Researcher: How does a nanobody grip a site where greasy leucines and isoleucines lie among charged, mostly acidic side chains? The target is the dihydrouridine synthase TIM-barrel protein yjbN from Gammaproteobacteria, possibly one domain of it.

Target sequence: MKFQNPVKKFKGDLEAKIRESAINAARSRIILSGLKPENLDPEELEIIVREEEDKIRSRIKEKGLFALAAALGLGWWI

Starting nanobody: EVQVVESGGGLVQPGGSLRLSCAASGFGNGFSRSWMAWYRQAPGNQHERVAIISPTGYTNYRDSVKGRFTISRDNAKNTGYLQMNSLKSEDTAVYYCATSRDGGFISNRENAYWGQGTQVTVSS

Predicted structure:
């Protein structure tokens, strides 16, 4: 039987949202420093994205799942 | 003025280990905000990046050295390192350390600081 455990699916969706938010944060950081993201080597850009992902994960760890929605910029914030 | 000097190269047998050092001077406090990378060039080949480390310690490696090489940094000593284990004959090259400017990225290579290189020879 091949169906996904609801907790496992939720974690997969969460990881995708973390990466999307981290990519946006990385692009903004590069632009604010005066460079274009397309001019960075892919390996360097990936490092910046990983750093932003870890920042988001740290906030989730400190503040739980409710704070996750705030960190990811979801439109259903309270 | 900023200077970057590599050391630790030499002749080793296959399977051996070497530790390269990259000593930076003239940065003041800027080294801790700079990226560092190791490149290598074998005769007849283009420069290739072997490993890169961010100011905060995030790393990336060329696939052919992953698991064998470890890049690290000691910001208090203004020094970067490349630990090379399980060396193979194809690792034979001149190894170069490159650092970004304070606050810059390694991708902006015209503003990077380069050492003169250290020879690594892996031969039976």
């Amino acid at each position: 039987m091949k169906f996904q455990n609801p907790v496992k699916k939720f974690k997969g969706d969460l990881e995708a949202k973390i990466r999307e938010s981290a990519i946006n944060a990385a692009r903004s950081r590069i632009i604010l420093s005066g460079l274009k993201p397309e001019n960075l080597d892919p390996e360097e850009l990936e490092i910046i994205v990983r750093e932003e992902e870890d920042k988001i994960r740290s906030r989730i760890k400190e503040k739980g799942l409710f704070a996750l929605a705030a960190a990811l910029g979801l439109g259903w914030w309270i | 003025e900023v200077q970057v000097v590599e050391s630790g190269g030499g002749l080793v047998q296959p399977g051996g280990s070497l530790r390269l050092s990259c000593a930076a001077s003239g940065f003041g406090n800027g080294f801790s905000r700079s990226w560092m990378a190791w490149y290598r060039q074998a005769p007849g080949n283009q420069h290739e990046r072997v490993a890169i480390i961010s100011p905060t310690g995030y790393t990336n490696y060329r696939d052919s050295v992953k698991g064998r090489f470890t890049i690290s940094r000691d910001n208090a000593k203004n020094t970067g390192y490349l630990q090379m284990n399980s060396l193979k004959s194809e690792d034979t090259a001149v190894y170069y350390c490159a650092t970004s400017r304070d606050g810059g990225f390694i991708s902006n290579r015209e503003n990077a600081y380069w050492g003169q290189g250290t020879q690594v020879t892996v031969s039976s």

Modeller: It has to cover the hydrophobic patch while giving nearby charges polar partners. All structures and outcomes here are computed, not measured.

Researcher: What does the swap S54V do? The binder's Ser54, in CDR2, only grazes target Ile47.

Modeller: It is predicted to be harmful. No reliable pose emerges, so the cause is uncertain, but this spot may need a small polar side chain.

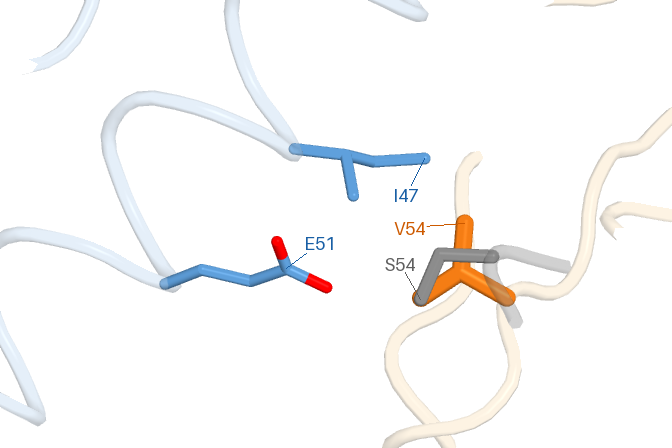
S54V beside target Ile47 and Glu51, with the old side chain gray, the new one orange and target residues blue. These views use one predicted model apiece and draw its polar contacts as dashes; some don't hold up in repeat predictions, and the text doesn't count them.

Researcher: And Y58D? In CDR2, Tyr58 lies against target Ile47, Arg50, Glu51 and Asp54, hydrogen-bonding to that aspartate.

Modeller: This swap is predicted to be very harmful. The candidate has no dependable pose. Aspartate presumably sacrifices the ring's broad contact and brings negative charge toward two acids.

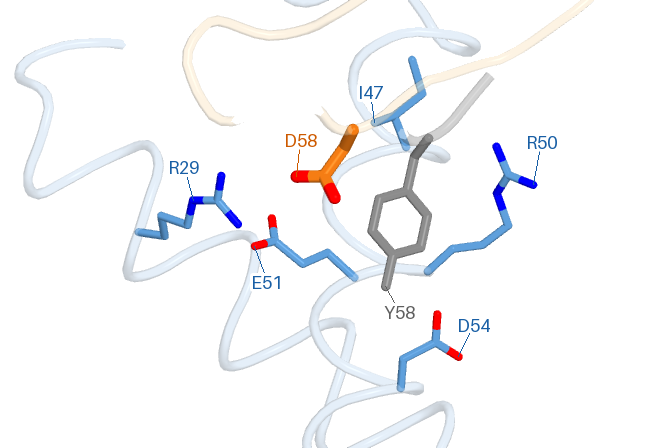
Y58D with target Ile47, Arg50, Glu51 and Asp54.

Researcher: Next door, Thr59 hydrogen-bonds through its backbone to target Arg50. How does T59S fare?

Modeller: It is predicted to be harmless but no gain, so the start remains the incumbent. The backbone bond survives, probably because it needs no particular side chain, and binder Ser54 gains a hydrogen bond to target Glu51.

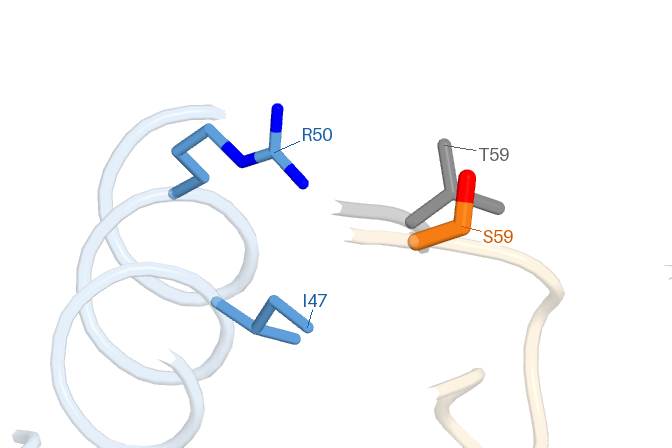
T59S near target Ile47 and Arg50.

Researcher: What about R109K in CDR3, where Arg109 just brushes target Asp41?

Modeller: Level with the incumbent, it is predicted to be harmless and is not kept. Lysine makes no lasting contact, and there was apparently little to lose.

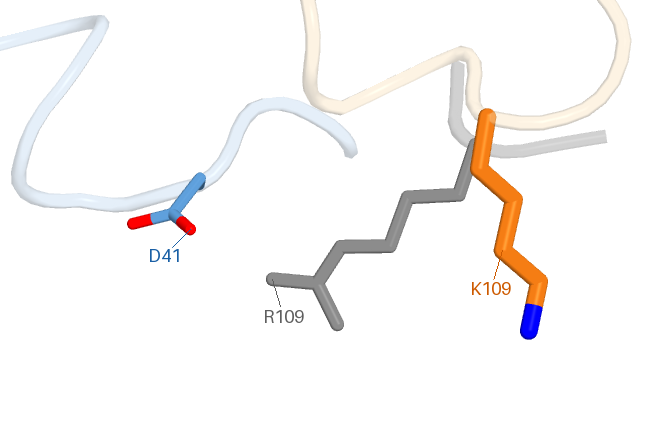
R109K near target Asp41.

Researcher: W35A changes CDR1, where Trp35 rests on target Glu44, Ile47 and Ile48. What happens?

Modeller: Alanine is predicted to be harmful. Its pose is unresolved, but a methyl group probably cannot cover the two isoleucines as the indole does.

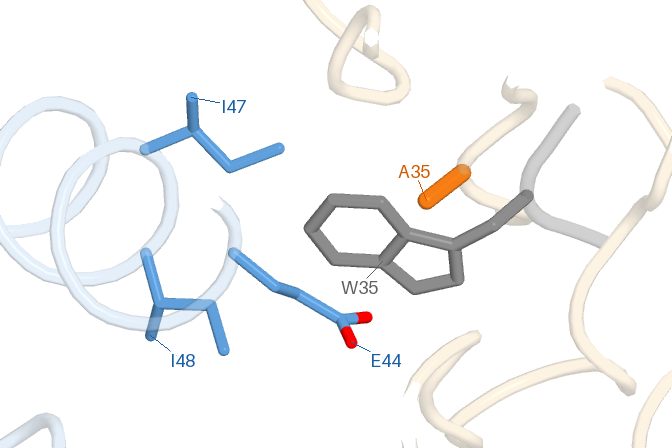
W35A facing target Glu44, Ile47 and Ile48.

Researcher: In CDR2, Asn60 touches target Glu43 and Ile47. What does N60P do?

Modeller: That is predicted to be harmful, and no trustworthy pose results. Proline restricts the backbone and removes its amide hydrogen, which may distort this stretch.

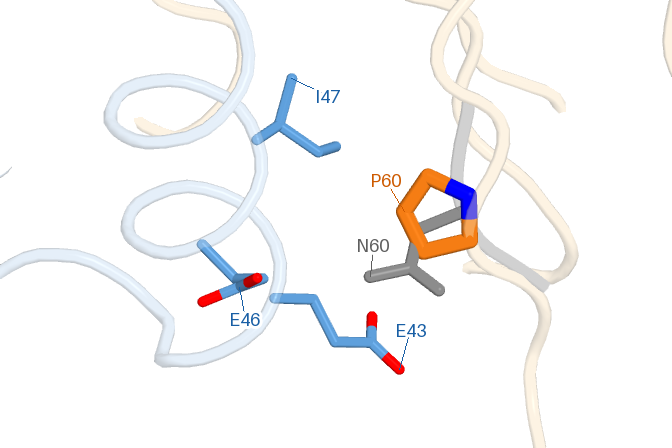
N60P beside target Glu43, Glu46 and Ile47.

Researcher: And N60G, replacing the same asparagine?

Modeller: Glycine is predicted to be harmless, though the incumbent stays. Only a glancing contact with target Ile47 remains, suggesting that asparagine's packing is dispensable and proline's problem is geometric.

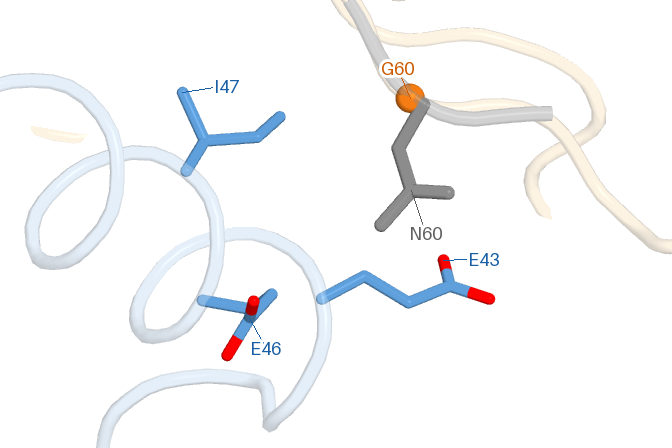
N60G beside target Glu43, Glu46 and Ile47.

Researcher: CDR3's Phe105 nestles against target Leu35, Leu40, Glu44 and Ile48. What about F105T?

Modeller: The swap is predicted to be helpful, and this candidate becomes the incumbent. Threonine still touches target Leu35 and hydrogen-bonds to Glu44. Binder Ser107 gains a hydrogen bond to target Asp41, while binder Ile52 leaves Glu44. A hydroxyl may suit that carboxylate better than a phenyl ring does.

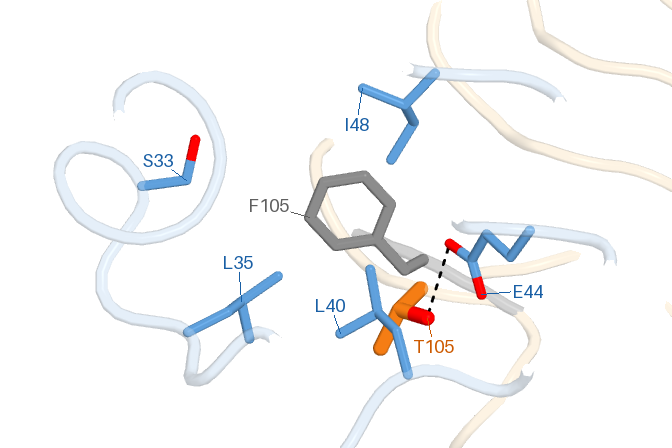
F105T among target Leu35, Leu40, Glu44 and Ile48.

Researcher: How about T56K? Thr56, in CDR2, scarcely reaches target Glu51.

Modeller: Lysine is predicted to be helpful and is carried forward with F105T. It sits near target Lys55, a like charge, so its own contacts don't explain the gain. Binder Arg49 and Ser107 pick up packing against target Asp41, and extra positive charge may suit the acidic site overall.

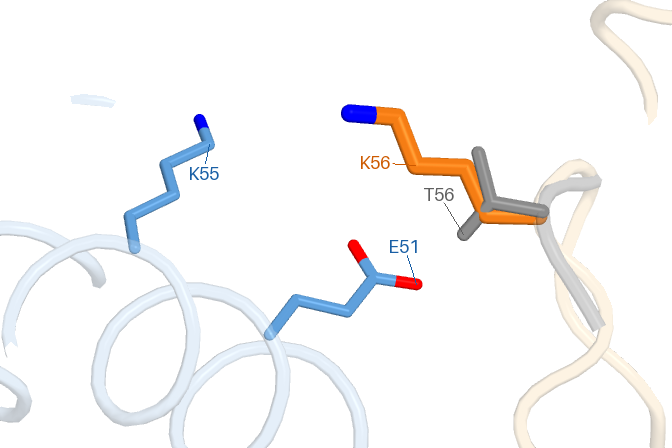
T56K near target Glu51 and Lys55.

Researcher: In this incumbent, Thr105 touches target Leu35 and Leu40 and hydrogen-bonds to Glu44. What follows from T105Y?

Modeller: It is predicted to be strongly harmful. No convincing pose appears. As with phenylalanine, a ring may fit less well than a compact side chain with its hydroxyl near the backbone.

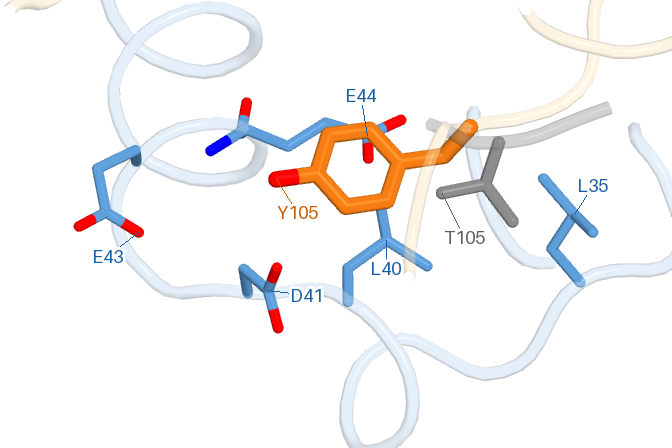
T105Y laid onto the earlier design's pose, with target Leu35, Leu40 and Glu44.

Researcher: CDR3's Ser107 sits against target Leu40 and Asp41. It hydrogen-bonds to Asp41's backbone and, through both its side chain and backbone, to target Glu44. What does S107A do?

Modeller: This candidate's swap is predicted to be very harmful. Alanine retains only the Leu40 contact and the backbone bond to Glu44, pointing to the missing hydroxyl as the cause. Binder Arg49 and Tyr58 also lose packing against target Asp41 and Ile47, respectively.

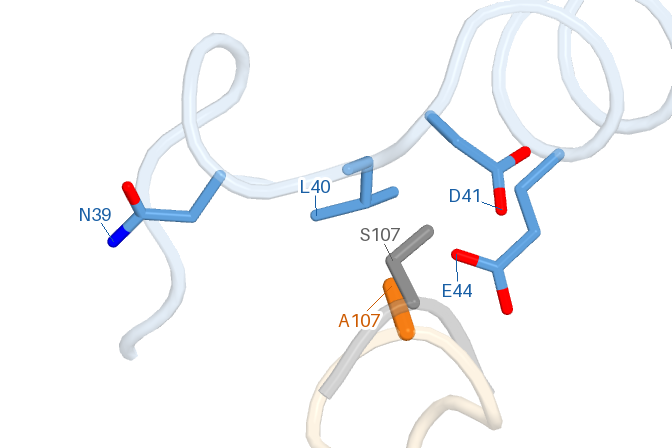
S107A with target Asn39, Leu40, Asp41 and Glu44.

Researcher: And S107T, at that same serine?

Modeller: Threonine, too, is predicted to be very harmful. It keeps target Leu40 and both bonds to Glu44 but loses Asp41, and binder Ile106 loses its backbone bond to Glu44. The added methyl probably crowds a tightly fitted loop.

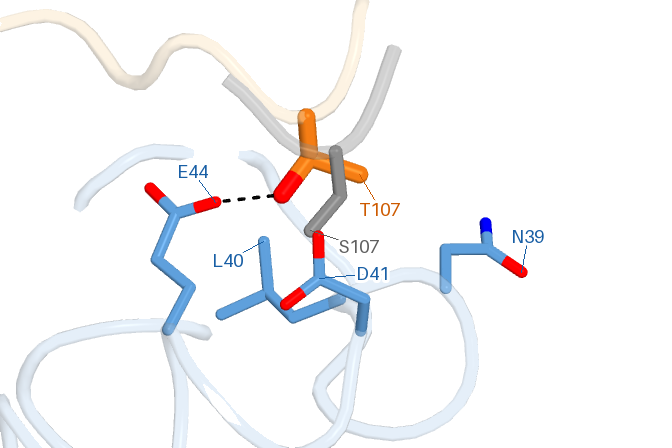
S107T with target Asn39, Leu40, Asp41 and Glu44.

Researcher: What about S107G there?

Modeller: It is predicted to be severely harmful. Only the backbone bond to target Glu44 survives. All three replacements lose contact with target Asp41, so the position seems to need both serine's hydroxyl and its small size.

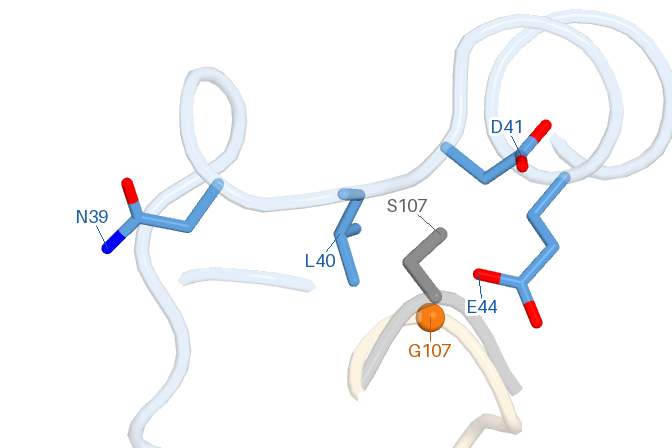
S107G with target Asn39, Leu40, Asp41 and Glu44.

Researcher: Y58R replaces the tyrosine that spans target Ile47, Arg50, Glu51 and Asp54. How does it compare?

Modeller: Arginine is predicted to be very harmful. It forms a salt bridge with Asp54 but brings positive charge close to Arg50. Binder Thr59 loses its bond to Arg50, and binder Ser107 its packing against target Asp41. Repulsion and the lost ring plausibly outweigh the bridge.

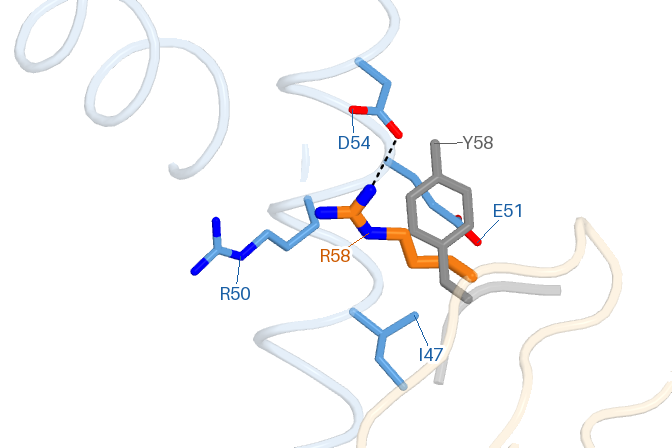
Y58R against target Ile47, Arg50, Glu51 and Asp54.

Researcher: Ala112, in CDR3, has no consistent target contact. What does A112L do?

Modeller: Leucine is predicted to be helpful, and it joins the incumbent. It has no consistent target contact either. Elsewhere, binder Ile52 gains packing against target Glu43, binder Ile106 against Glu44, and binder Ser107 a hydrogen bond to Asp41, while binder Arg49 loses its Asp41 packing. The effect may be indirect, through the shape of CDR3.

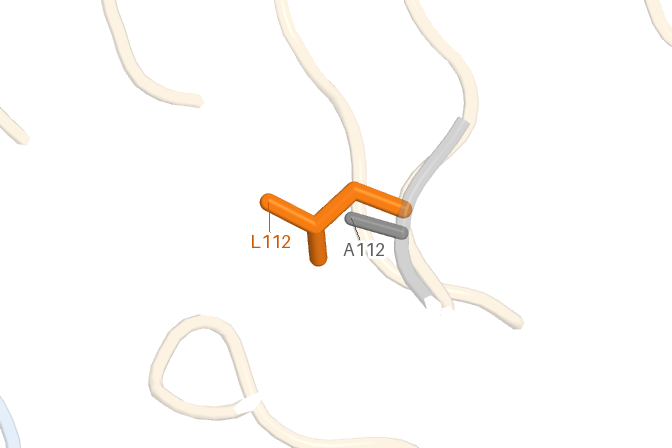
A112L, with no target residue close enough to draw.

Researcher: And Y58H, with Tyr58 still lying along the target helix from Ile47 to Asp54?

Modeller: The swap is predicted to be harmful. Histidine hydrogen-bonds to target Glu51 and Asp54 and touches Ile47 and Glu51, but no longer packs against Arg50 or Asp54. Binder Ile52 also leaves target Glu43. Polar bonds apparently cannot replace the larger ring's coverage.

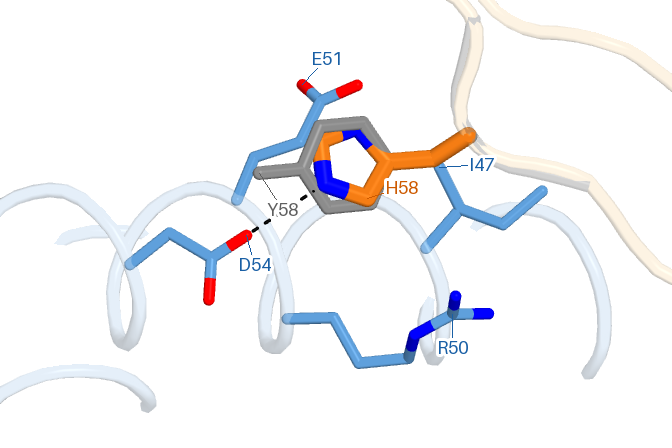
Y58H against target Ile47, Arg50, Glu51 and Asp54.

Researcher: The incumbent's Ser54 now hydrogen-bonds to target Glu51. What about S54F?

Modeller: Phenylalanine is predicted to be highly harmful, and its placement is uncertain. Like valine, it adds bulk and lacks a hydroxyl, which likely suits this polar edge poorly.

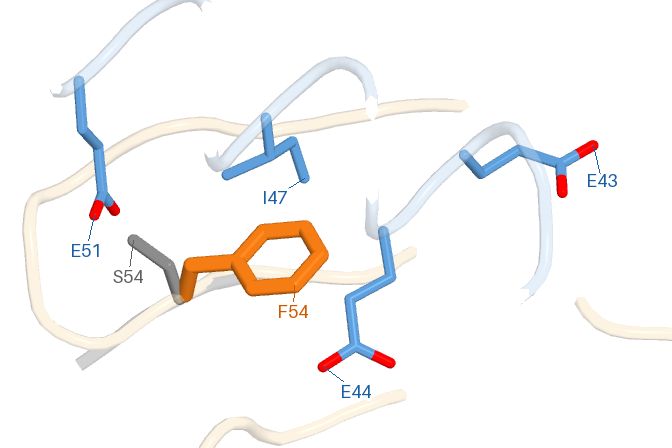
S54F laid onto the earlier design's pose, with target Ile47 and Glu51.

Researcher: Binder Trp35 still covers target Glu44, Ile47 and Ile48. How does W35I fare?

Modeller: It is predicted to be very harmful. Isoleucine reaches only Glu44. Binder Lys56 moves from target Lys55 into a salt bridge with Glu51, while binder Ser54 loses its bond there. Together with alanine, this suggests that the patch needs tryptophan's breadth, beyond mere hydrophobicity.

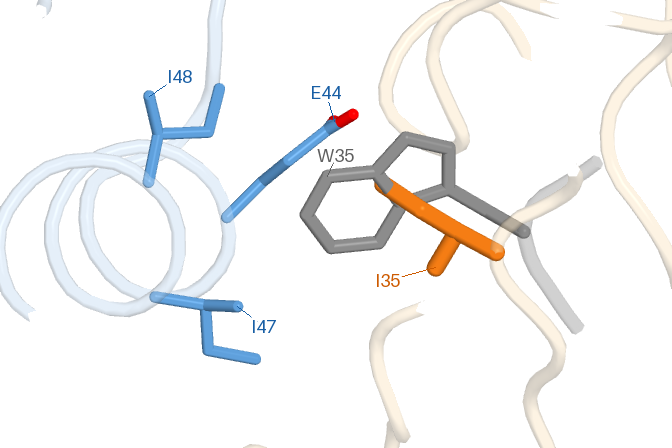
W35I facing target Glu44, Ile47 and Ile48.

Researcher: Which candidate is best overall?

Modeller: The one carrying T56K/F105T/A112L. It is predicted to be far better than the start, with moderate confidence in the modelled interface.

Its sequence: EVQVVESGGGLVQPGGSLRLSCAASGFGNGFSRSWMAWYRQAPGNQHERVAIISPKGYTNYRDSVKGRFTISRDNAKNTGYLQMNSLKSEDTAVYYCATSRDGGTISNRENLYWGQGTQVTVSS

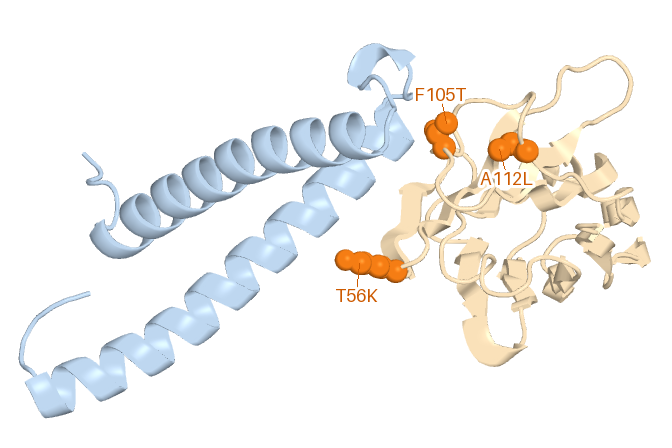
The whole final complex, with the target pale blue, the binder pale orange and the T56K/F105T/A112L side chains as orange spheres.

Researcher: So what does this target want from a binder?

Modeller: The predictions favor two broad aromatics on the binder: Trp35 over target Ile47 and Ile48, and Tyr58 along the helix to Asp54. They also favor small hydroxyl side chains facing the target's acids: Ser54 at Glu51, Thr105 at Glu44, and especially Ser107 at Asp41 and Glu44. Framework Arg49 forms salt bridges with target Asp41 and Glu43, though no swap tests it. Binder Lys56 and Leu112 are favored for less clear reasons, while positions 59, 60 and 109 tolerate some change.

On the binder, the predictions argue against shrinking Trp35, putting a charge or a smaller ring at 58, hydrophobic bulk at 54, aromatics at 105 or proline at 60, and against even modest changes to Ser107.